User: A glutamine on a short helix of the target, a SpoVT-AbrB domain-containing protein from Alphaproteobacteria, meets two helices and a loop of an 83-residue minibinder.

Target: MSAVISVRNGSVYLPAEVVQTYFPDIDAVIVLIRDDRLLVMPVHQATAGGCLLKLRNAKGDRVASARDVFLDQDRLDLIAEELPAHWISEQGALCAELPDQMQS

Starting binder: SKEREKEAIELMIEGLELYAEALIKASKGGDPKAVAKNIRAQLIDFLKNLPGAPSPEYRREGEKAIDRIVKKYLEEEEKKAKQ

Folding the sequences together gives this model.
């Protein structure tokens, strides 16, 4: 089953159901962008580079601030709601394809 | 199948490399030996937490990739220090 996530101004928003499914008991994630794919990987042990997965509301939605990652790709202003995401078991990563912010 | 396992190994190695890249970027300015120790630990933990029960070949290939990644990082940092 596919999941949805949102991206807004360098922050990655994970709905509660995504958190419960793929990030149970996870306090931090690695966020990276490669070839217009956003990858979110759970961190099981504290490390430099982890983005804190902050509680957003009582429903259990969470947010990770990754402004440096989006800035590095010149995508800090990207707003993309309800992006389709899928889990890649072999990489331990939730993956979403980022839209082209500028319509060609 | 052996072809499926080969593909899974390639994806796992890519995941290790991507994870390592993020850790290296975030550790900019740190002591290379301390950073390398942390990268190795984090990659081993990542491999251990991947879903499923890896075959012996899967585990061996993952460990080889981790060794290669850490060695490459240290070699590049030692080159910078000599300049």
């Amino acid at each position: 089953m596919s999941a949805v996530i949102s991206v807004r101004n360098g922050s990655v928003y994970l709905p509660a159901e995504v958190v419960q499914t793929y990030f149970p008991d996870i306090d931090a994630v690695i966020v990276l962008i490669r070839d217009d794919r956003l990858l979110v990987m759970p961190v099981h042990q504290a490390t430099a580079g982890g983005c804190l997965l902050k509680l957003r509301n009582a429903k259990g939605d969470r947010v990770a601030s990754a402004r440096d990652v989006f800035l590095d790709q010149d995508r800090l202003d990207l707003i993309a709601e309800e992006l389709p995401a899928h889990w890649i078991s072999e990489q331990g990563a939730l993956c979403a394809e980022l839209p082209d912010q500028m319509q060609s | 199948s052996k072809e499926r396992e080969k593909e899974a190994i390639e994806l796992m190695i890519e995941g290790l490399e991507l994870y390592a890249e993020a850790l290296i970027k975030a550790s900019k300015g740190g002591d290379p030996k301390a950073v390398a120790k942390n990268i190795r630990a984090q990659l081993i933990d990542f491999l251990k937490n991947l879903p499923g029960a890896p075959s012996p070949e899967y585990r061996r290939e993952g460990e080889k990739a981790i060794d290669r990644i850490v060695k490459k990082y240290l070699e590049e940092e030692e080159k910078k220090a000599k300049q």

What surrounds that glutamine?

Reply: Besides Q91, the target offers nonpolar I30, L32 and M41, charged R34 and R37, and a loop spanning H44 to G49. All structures and binding effects here are predictions, with no binder made or assayed. Each design adds swaps to the template, the best binder so far, and is compared with it.

User: What does L11H/L18F do? In helix 1, L11 contacts target E90 and Q91, and L18 rests against target L32 and R34.

Reply: Predicted affinity falls sharply, and no reliable binding mode emerges. Either ring may fit poorly in a leucine's space, but their effects cannot be separated.

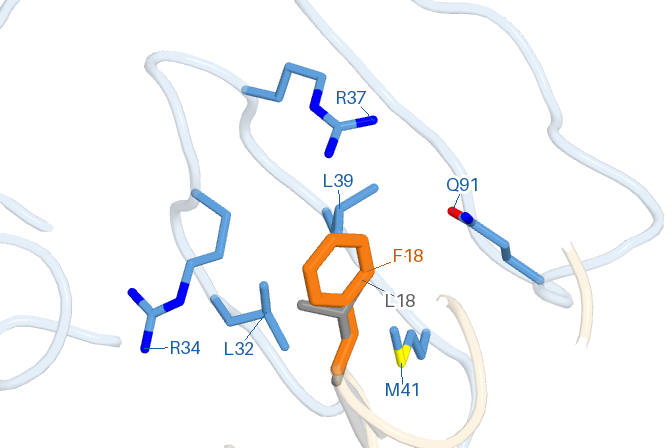
L18F near target L32 and R34, with the old side chain gray, the new one orange and target residues blue. Throughout, dashed lines are the polar contacts of just the one model drawn; a bond that most other predictions lack is treated as absent in the text.

User: And L11Q/A22Q/N49H? L11 meets target E90 and Q91, A22 target I30, and N49, in helix 2, target H44.

Reply: This is expected to be a much weaker binder. All three positions keep their partners and Q22 adds target L32, so the contacts don't explain the drop.

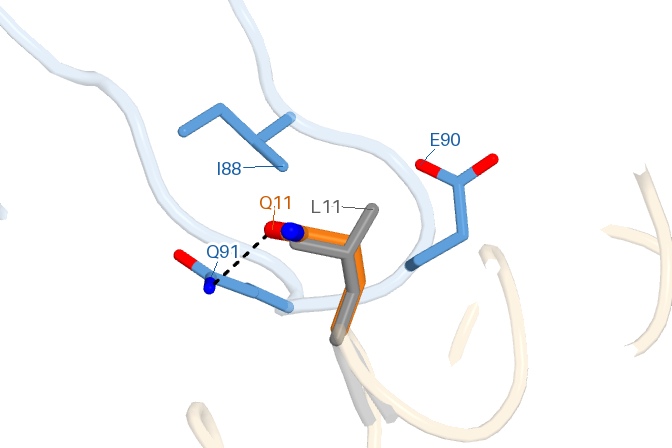
L11Q beside target E90 and Q91.

User: What about M12S/A22Q/Q42V? M12 grazes target E90, A22 meets target I30, and Q42, in helix 2, leans on target T47.

Reply: It is far less likely to bind, by the model, and its placement is uncertain. Valine cannot hydrogen-bond through its side chain, which may matter beside a threonine, though the other swaps could contribute.

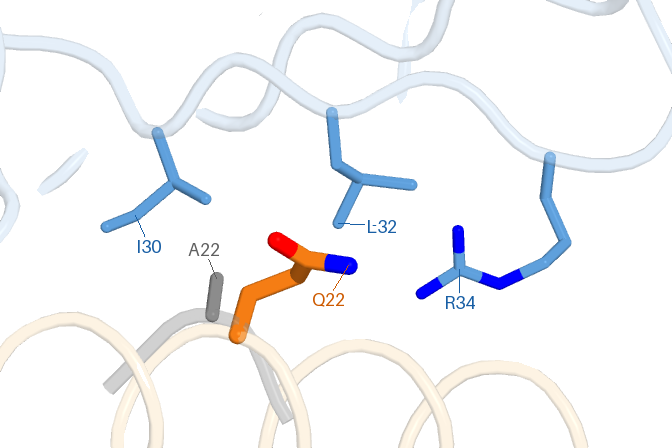
A22Q, overlaid on the template's pose, near target I30 and L32.

User: E21K/A22H/F46L? E21 forms a salt bridge with target R34, A22 touches target I30, and F46 lies against target Q91.

Reply: Predicted affinity falls steeply, with no dependable complex. Lysine puts a positive charge near the target's arginine, so repulsion is one plausible cause.

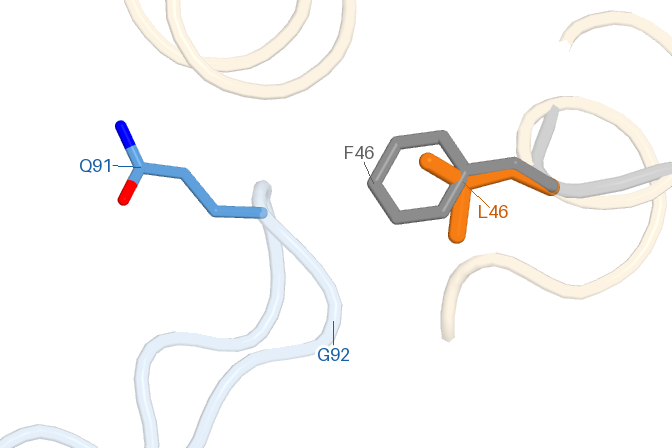
F46L, overlaid on the template's pose, beside target Q91 and G92.

User: How does E21W/Q42Y fare, replacing the partners of target R34 and T47?

Reply: It is expected to be a weaker binder. W21 loses the salt bridge and only brushes target L32 and I33, while Y42 meets target M41 and V43. Binder L23, N49 and L50 lose contacts, suggesting that the bulky rings shift the fit.

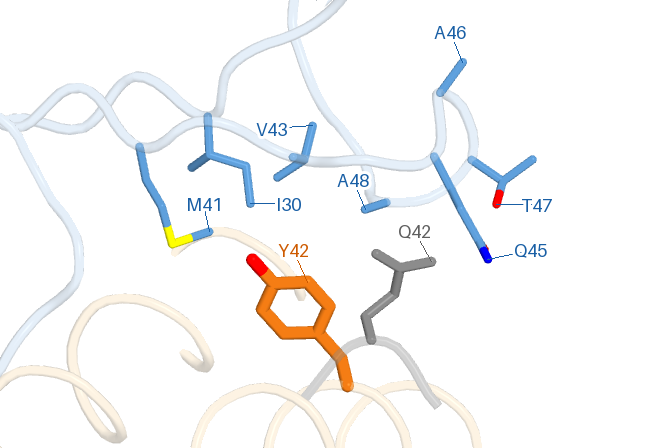
Q42Y among target M41, V43 and T47.

User: And M12L/N49S? M12 skims target E90, and N49 rests on target H44.

Reply: Predicted affinity falls. Both positions keep their partners, and binder A8 and L50 gain contact with target E90, but binder Q42 leaves target T47. The binder may tilt away from that loop.

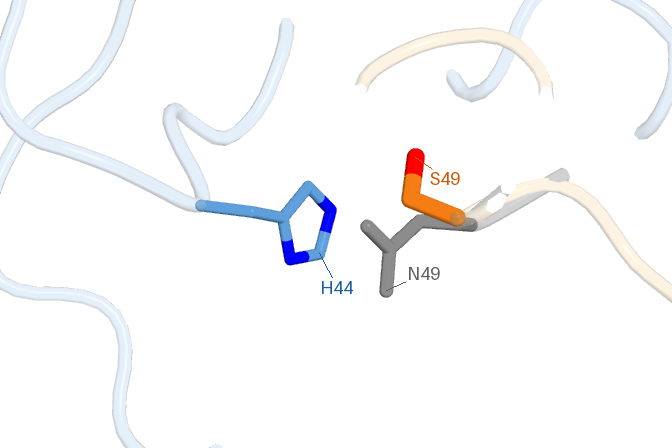
N49S beside target H44.

User: A8G/E14K/A22Q? A8 grazes target E90, E14 pairs with target R37 and hydrogen-bonds to target Q91, and A22 meets target I30.

Reply: By the model, this design is much less likely to bind and has no clear placement. Lysine may repel target R37, and glycine may loosen helix 1.

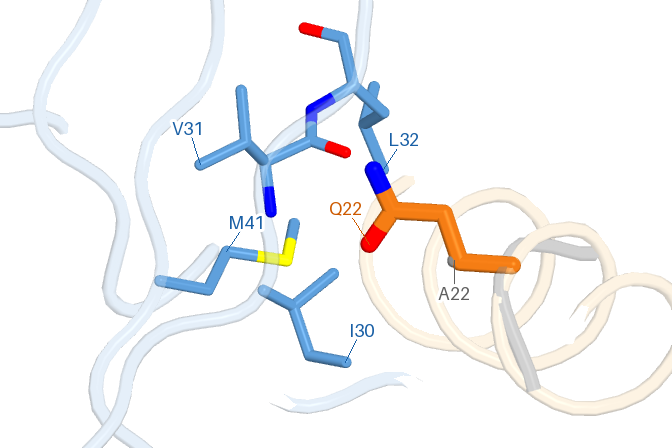
A22Q, overlaid on the template's pose, near target I30, V31 and L32.

User: What of L11A/E14Q? Both old residues hydrogen-bond with target Q91, while L11 also touches target E90 and E14 target R37.

Reply: Predicted affinity drops a long way. A11 keeps target E90 and Q14 keeps target Q91, but position 11's backbone hydrogen bond and the salt bridge disappear. Binder L18 trades target R34 for L39, so helix 1 may sit differently.

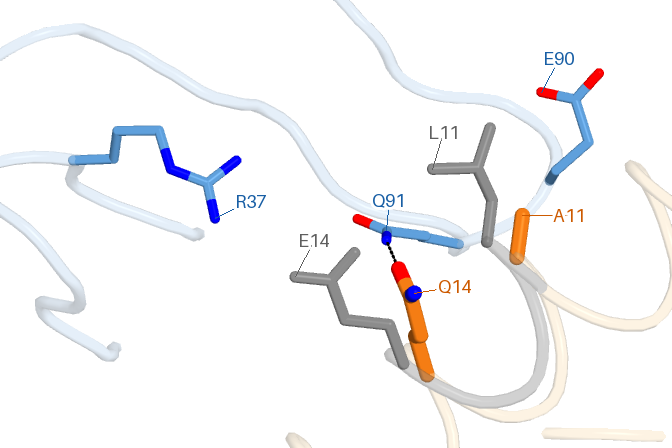
L11A/E14Q near target R37, E90 and Q91.

User: And E14N/Q42T/F46H? E14 engages target R37 and Q91, Q42 target T47, and F46 target Q91.

Reply: This is expected to be a stronger binder and becomes the template. N14 loses the salt bridge but still hydrogen-bonds to target Q91. T42 touches and hydrogen-bonds to target T47, while H46 bonds to the backbone of target Q91 and lies against G92. Matching polar groups with polar partners probably helps, though no single swap can be credited.

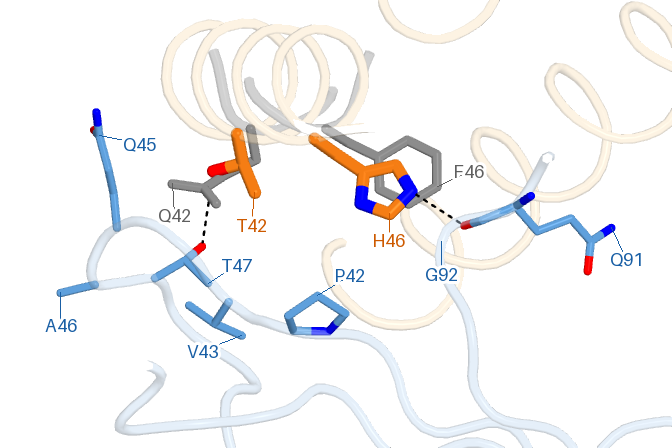
Q42T/F46H near target T47, Q91 and G92.

User: Y19W/A22Q/Y58F? Y19 covers target I30 and M41 and bonds to the backbone of target P42. A22 now just brushes target I30 and L32, and Y58, in helix 3, skims target E90.

Reply: Predicted affinity falls heavily. W19 reaches target I30, M41 and V43 without the hydrogen bond, and Q22 presses on target I30 and L32. Binder L18 loses target L32, and binder N38 its bond to target T47, which suggests crowding.

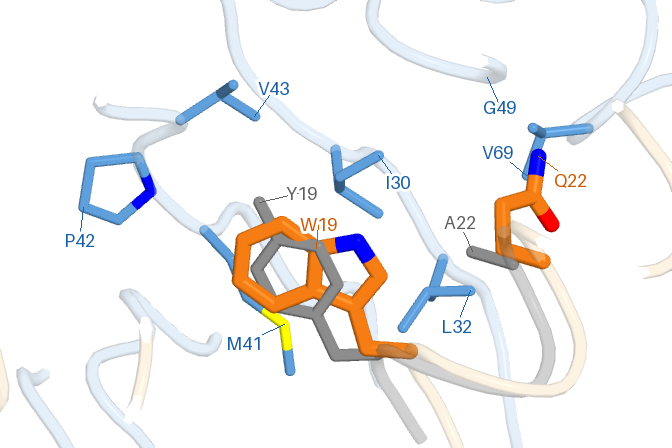
Y19W/A22Q against target I30, L32 and M41.

User: What about G15D/T42V/L50Y? G15 lightly touches target M41 and Q91, T42 bonds to target T47, and loop residue L50 meets target Q91.

Reply: A far weaker binder is expected, with no trustworthy arrangement. Aspartate may bury a charge in a tight space, valine removes a bonding hydroxyl, and tyrosine adds bulk.

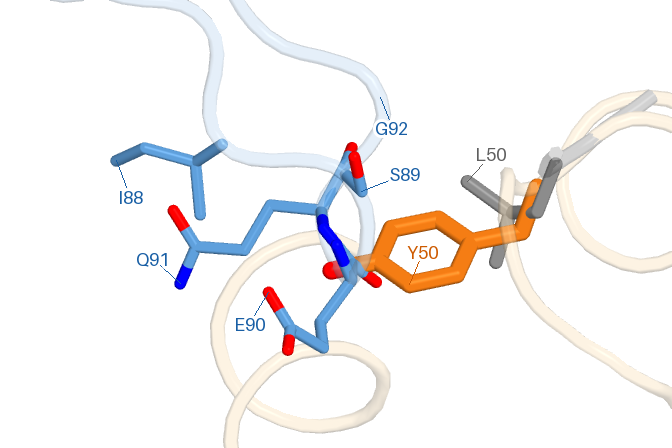
L50Y, overlaid on the template's pose, near target E90 and Q91.

User: G15S/N38K/P51T? G15 sits by target M41 and Q91, N38 bonds to target T47, and P51 rests on target S89.

Reply: The model makes this much less likely to bind and cannot place it reliably. Position 15 may lack room for a side chain, or losing proline may slacken the binder's loop.

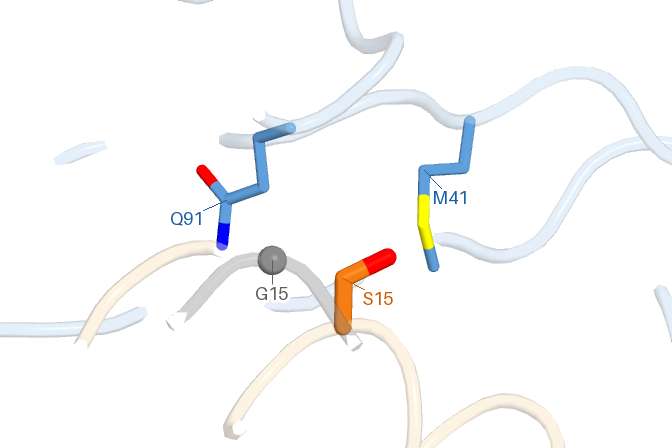
G15S near target M41 and Q91.

User: And Y19M/N49H? Y19 contacts target I30, M41 and P42, and N49 target H44.

Reply: Predicted affinity rises, making this the template. M19 keeps target I30 and M41 without tyrosine's hydrogen bond, and H49 keeps target H44. Binder N38 moves its bond from target T47 to the A48 backbone, and binder A41 replaces binder D45 in bonding to target Q45. Flexible methionine may suit the nonpolar patch, or the histidine rings may fit well together.

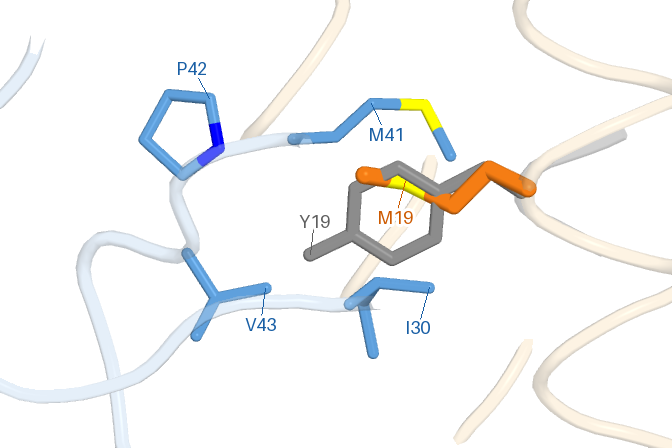
Y19M beside target I30, M41 and P42.

User: L47M/K79R? These sit in helices 2 and 3, without lasting target contact.

Reply: Predicted affinity is about unchanged, and the template stays. Binder L18 and E21 gain target L32 or L39 contacts, but neither new residue engages the target, probably why these conservative swaps matter little.

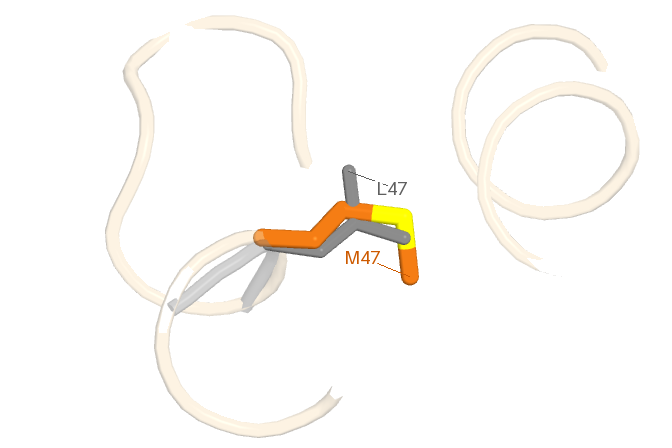
L47M, with no target residue near enough to draw.

User: M12S/A22Q/A26G? M12 grazes target E90, A22 skims target I30 to L32, and A26 rests on target G49.

Reply: It is about as likely to bind, by the model, and is not kept. S12 bonds to the backbone of target E90 and Q22 meets target I30, while G26 only brushes target A48 and G49. Other contacts with that loop rearrange, so gains and losses may cancel.

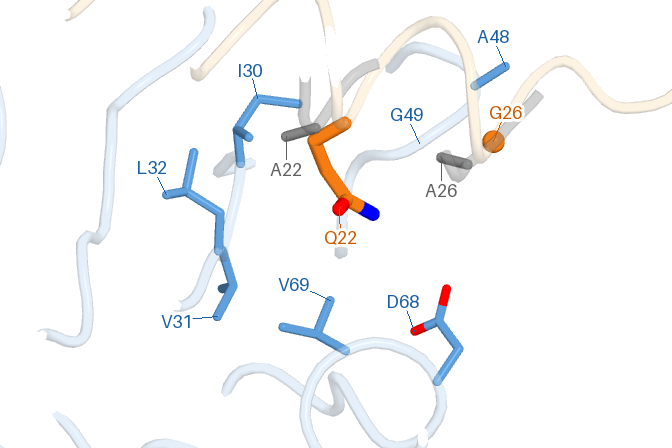
A22Q/A26G near target I30, A48 and G49.

User: How about G15N/A22G/D45Y? G15 lies by target M41 and Q91, and A22 by target I30 to L32. Binder D45 bonds to target H44 and touches target Q45.

Reply: Predicted affinity plunges, leaving no convincing complex. Asparagine may crowd position 15, glycine may destabilize the helix, and tyrosine may disrupt aspartate's bond.

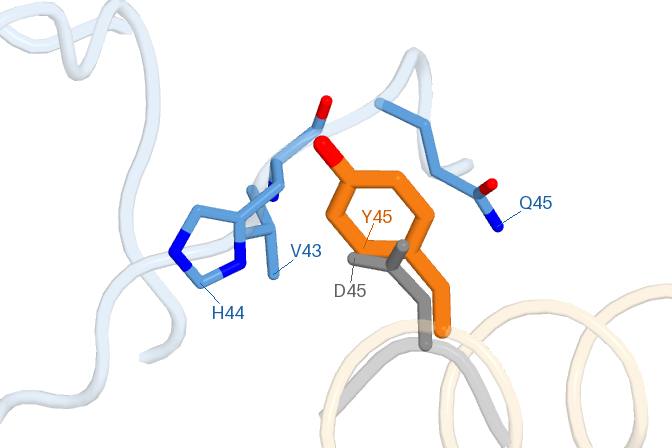
D45Y, overlaid on the template's pose, beside target H44 and Q45.

User: A22Q/E78A? A22 skims target I30 to L32, while E78, in helix 3, has no regular target partner.

Reply: Predicted affinity holds level, and the template remains. Q22 settles against target I30 and L32. Glutamine seems tolerated here, so earlier losses involving it may reflect the accompanying swaps or older templates.

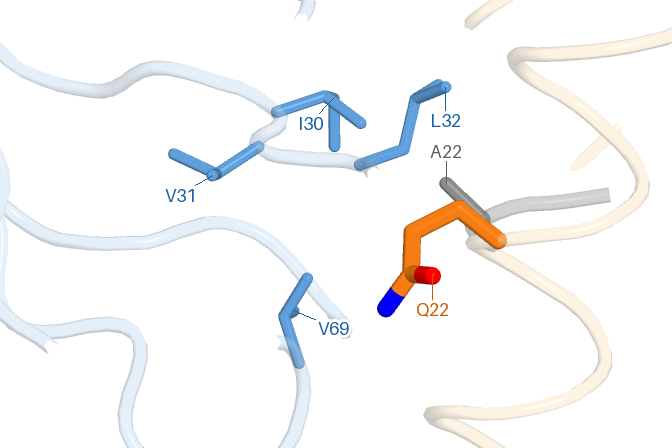
A22Q against target I30 and L32.

User: And L11Q/N38E? L11 contacts target E90 and Q91, and N38 touches target A48 and bonds to its backbone.

Reply: A similarly strong binder is expected, so neither swap carries forward. Q11 keeps both partners, and E38 bonds to target T47 as well as A48. Binder A41 and T42 lose contacts with that loop, perhaps offsetting the gains.

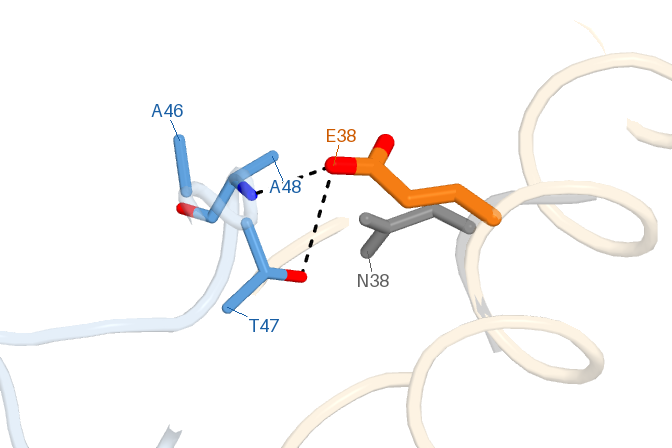
N38E beside target T47 and A48.

User: L18F/H46L/P51T? L18 meets target L32 and R34, H46 target Q91 and G92, and P51 target S89.

Reply: It is far less likely to bind, by the model, with no well-defined position. Leucine cannot make histidine's hydrogen bond, and phenylalanine may be too large, but no swap is isolated.

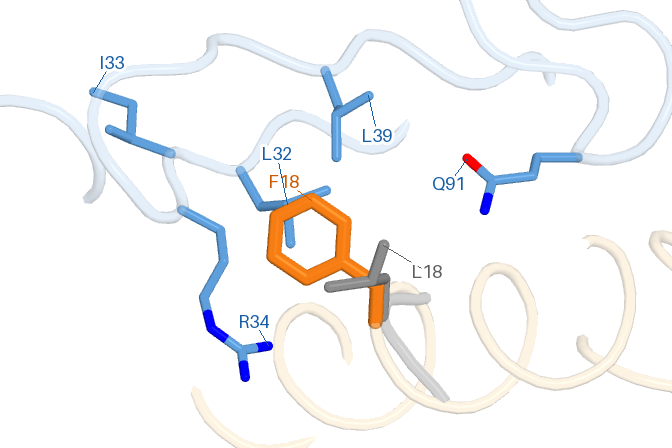
L18F, overlaid on the template's pose, near target L32 and R34.

User: Which design is best overall?

Reply: The one carrying E14N/Y19M/Q42T/F46H/N49H is expected to be a much stronger binder than the start, and its interface is confidently predicted.

Its sequence: SKEREKEAIELMINGLELMAEALIKASKGGDPKAVAKNIRATLIDHLKHLPGAPSPEYRREGEKAIDRIVKKYLEEEEKKAKQ

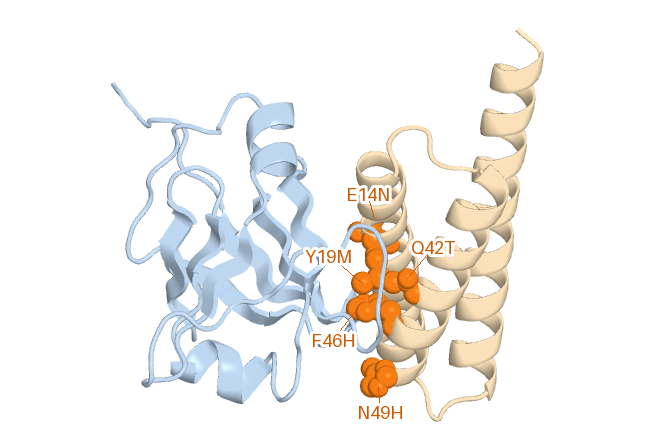
The final complex, with the target pale blue, the binder pale orange and side chains changed from the start as orange spheres.

User: What does this target want from a binder?

Reply: On helix 1, the predictions favor nonpolar, nonaromatic side chains: L18 against target L32 and R34, and M19 against target I30 and M41. Nearby, binder E21, K25 and K28 form salt bridges with target R34, D72 and D68, respectively. On helix 2, they favor polar residues: N38, T42, D45 and H49 along the target's H44 to A48 stretch, and H46 at the backbone of target Q91. Binder L11, L50 and P51 enclose target S89 to Q91.

The predictions disfavor designs that replace binder G15 or P51, or that put lysine at 14 or 21, phenylalanine at 18, tryptophan at 19 or 21, valine or tyrosine at 42, or leucine at 46. These swaps all come in combinations, so each individual preference remains an inference.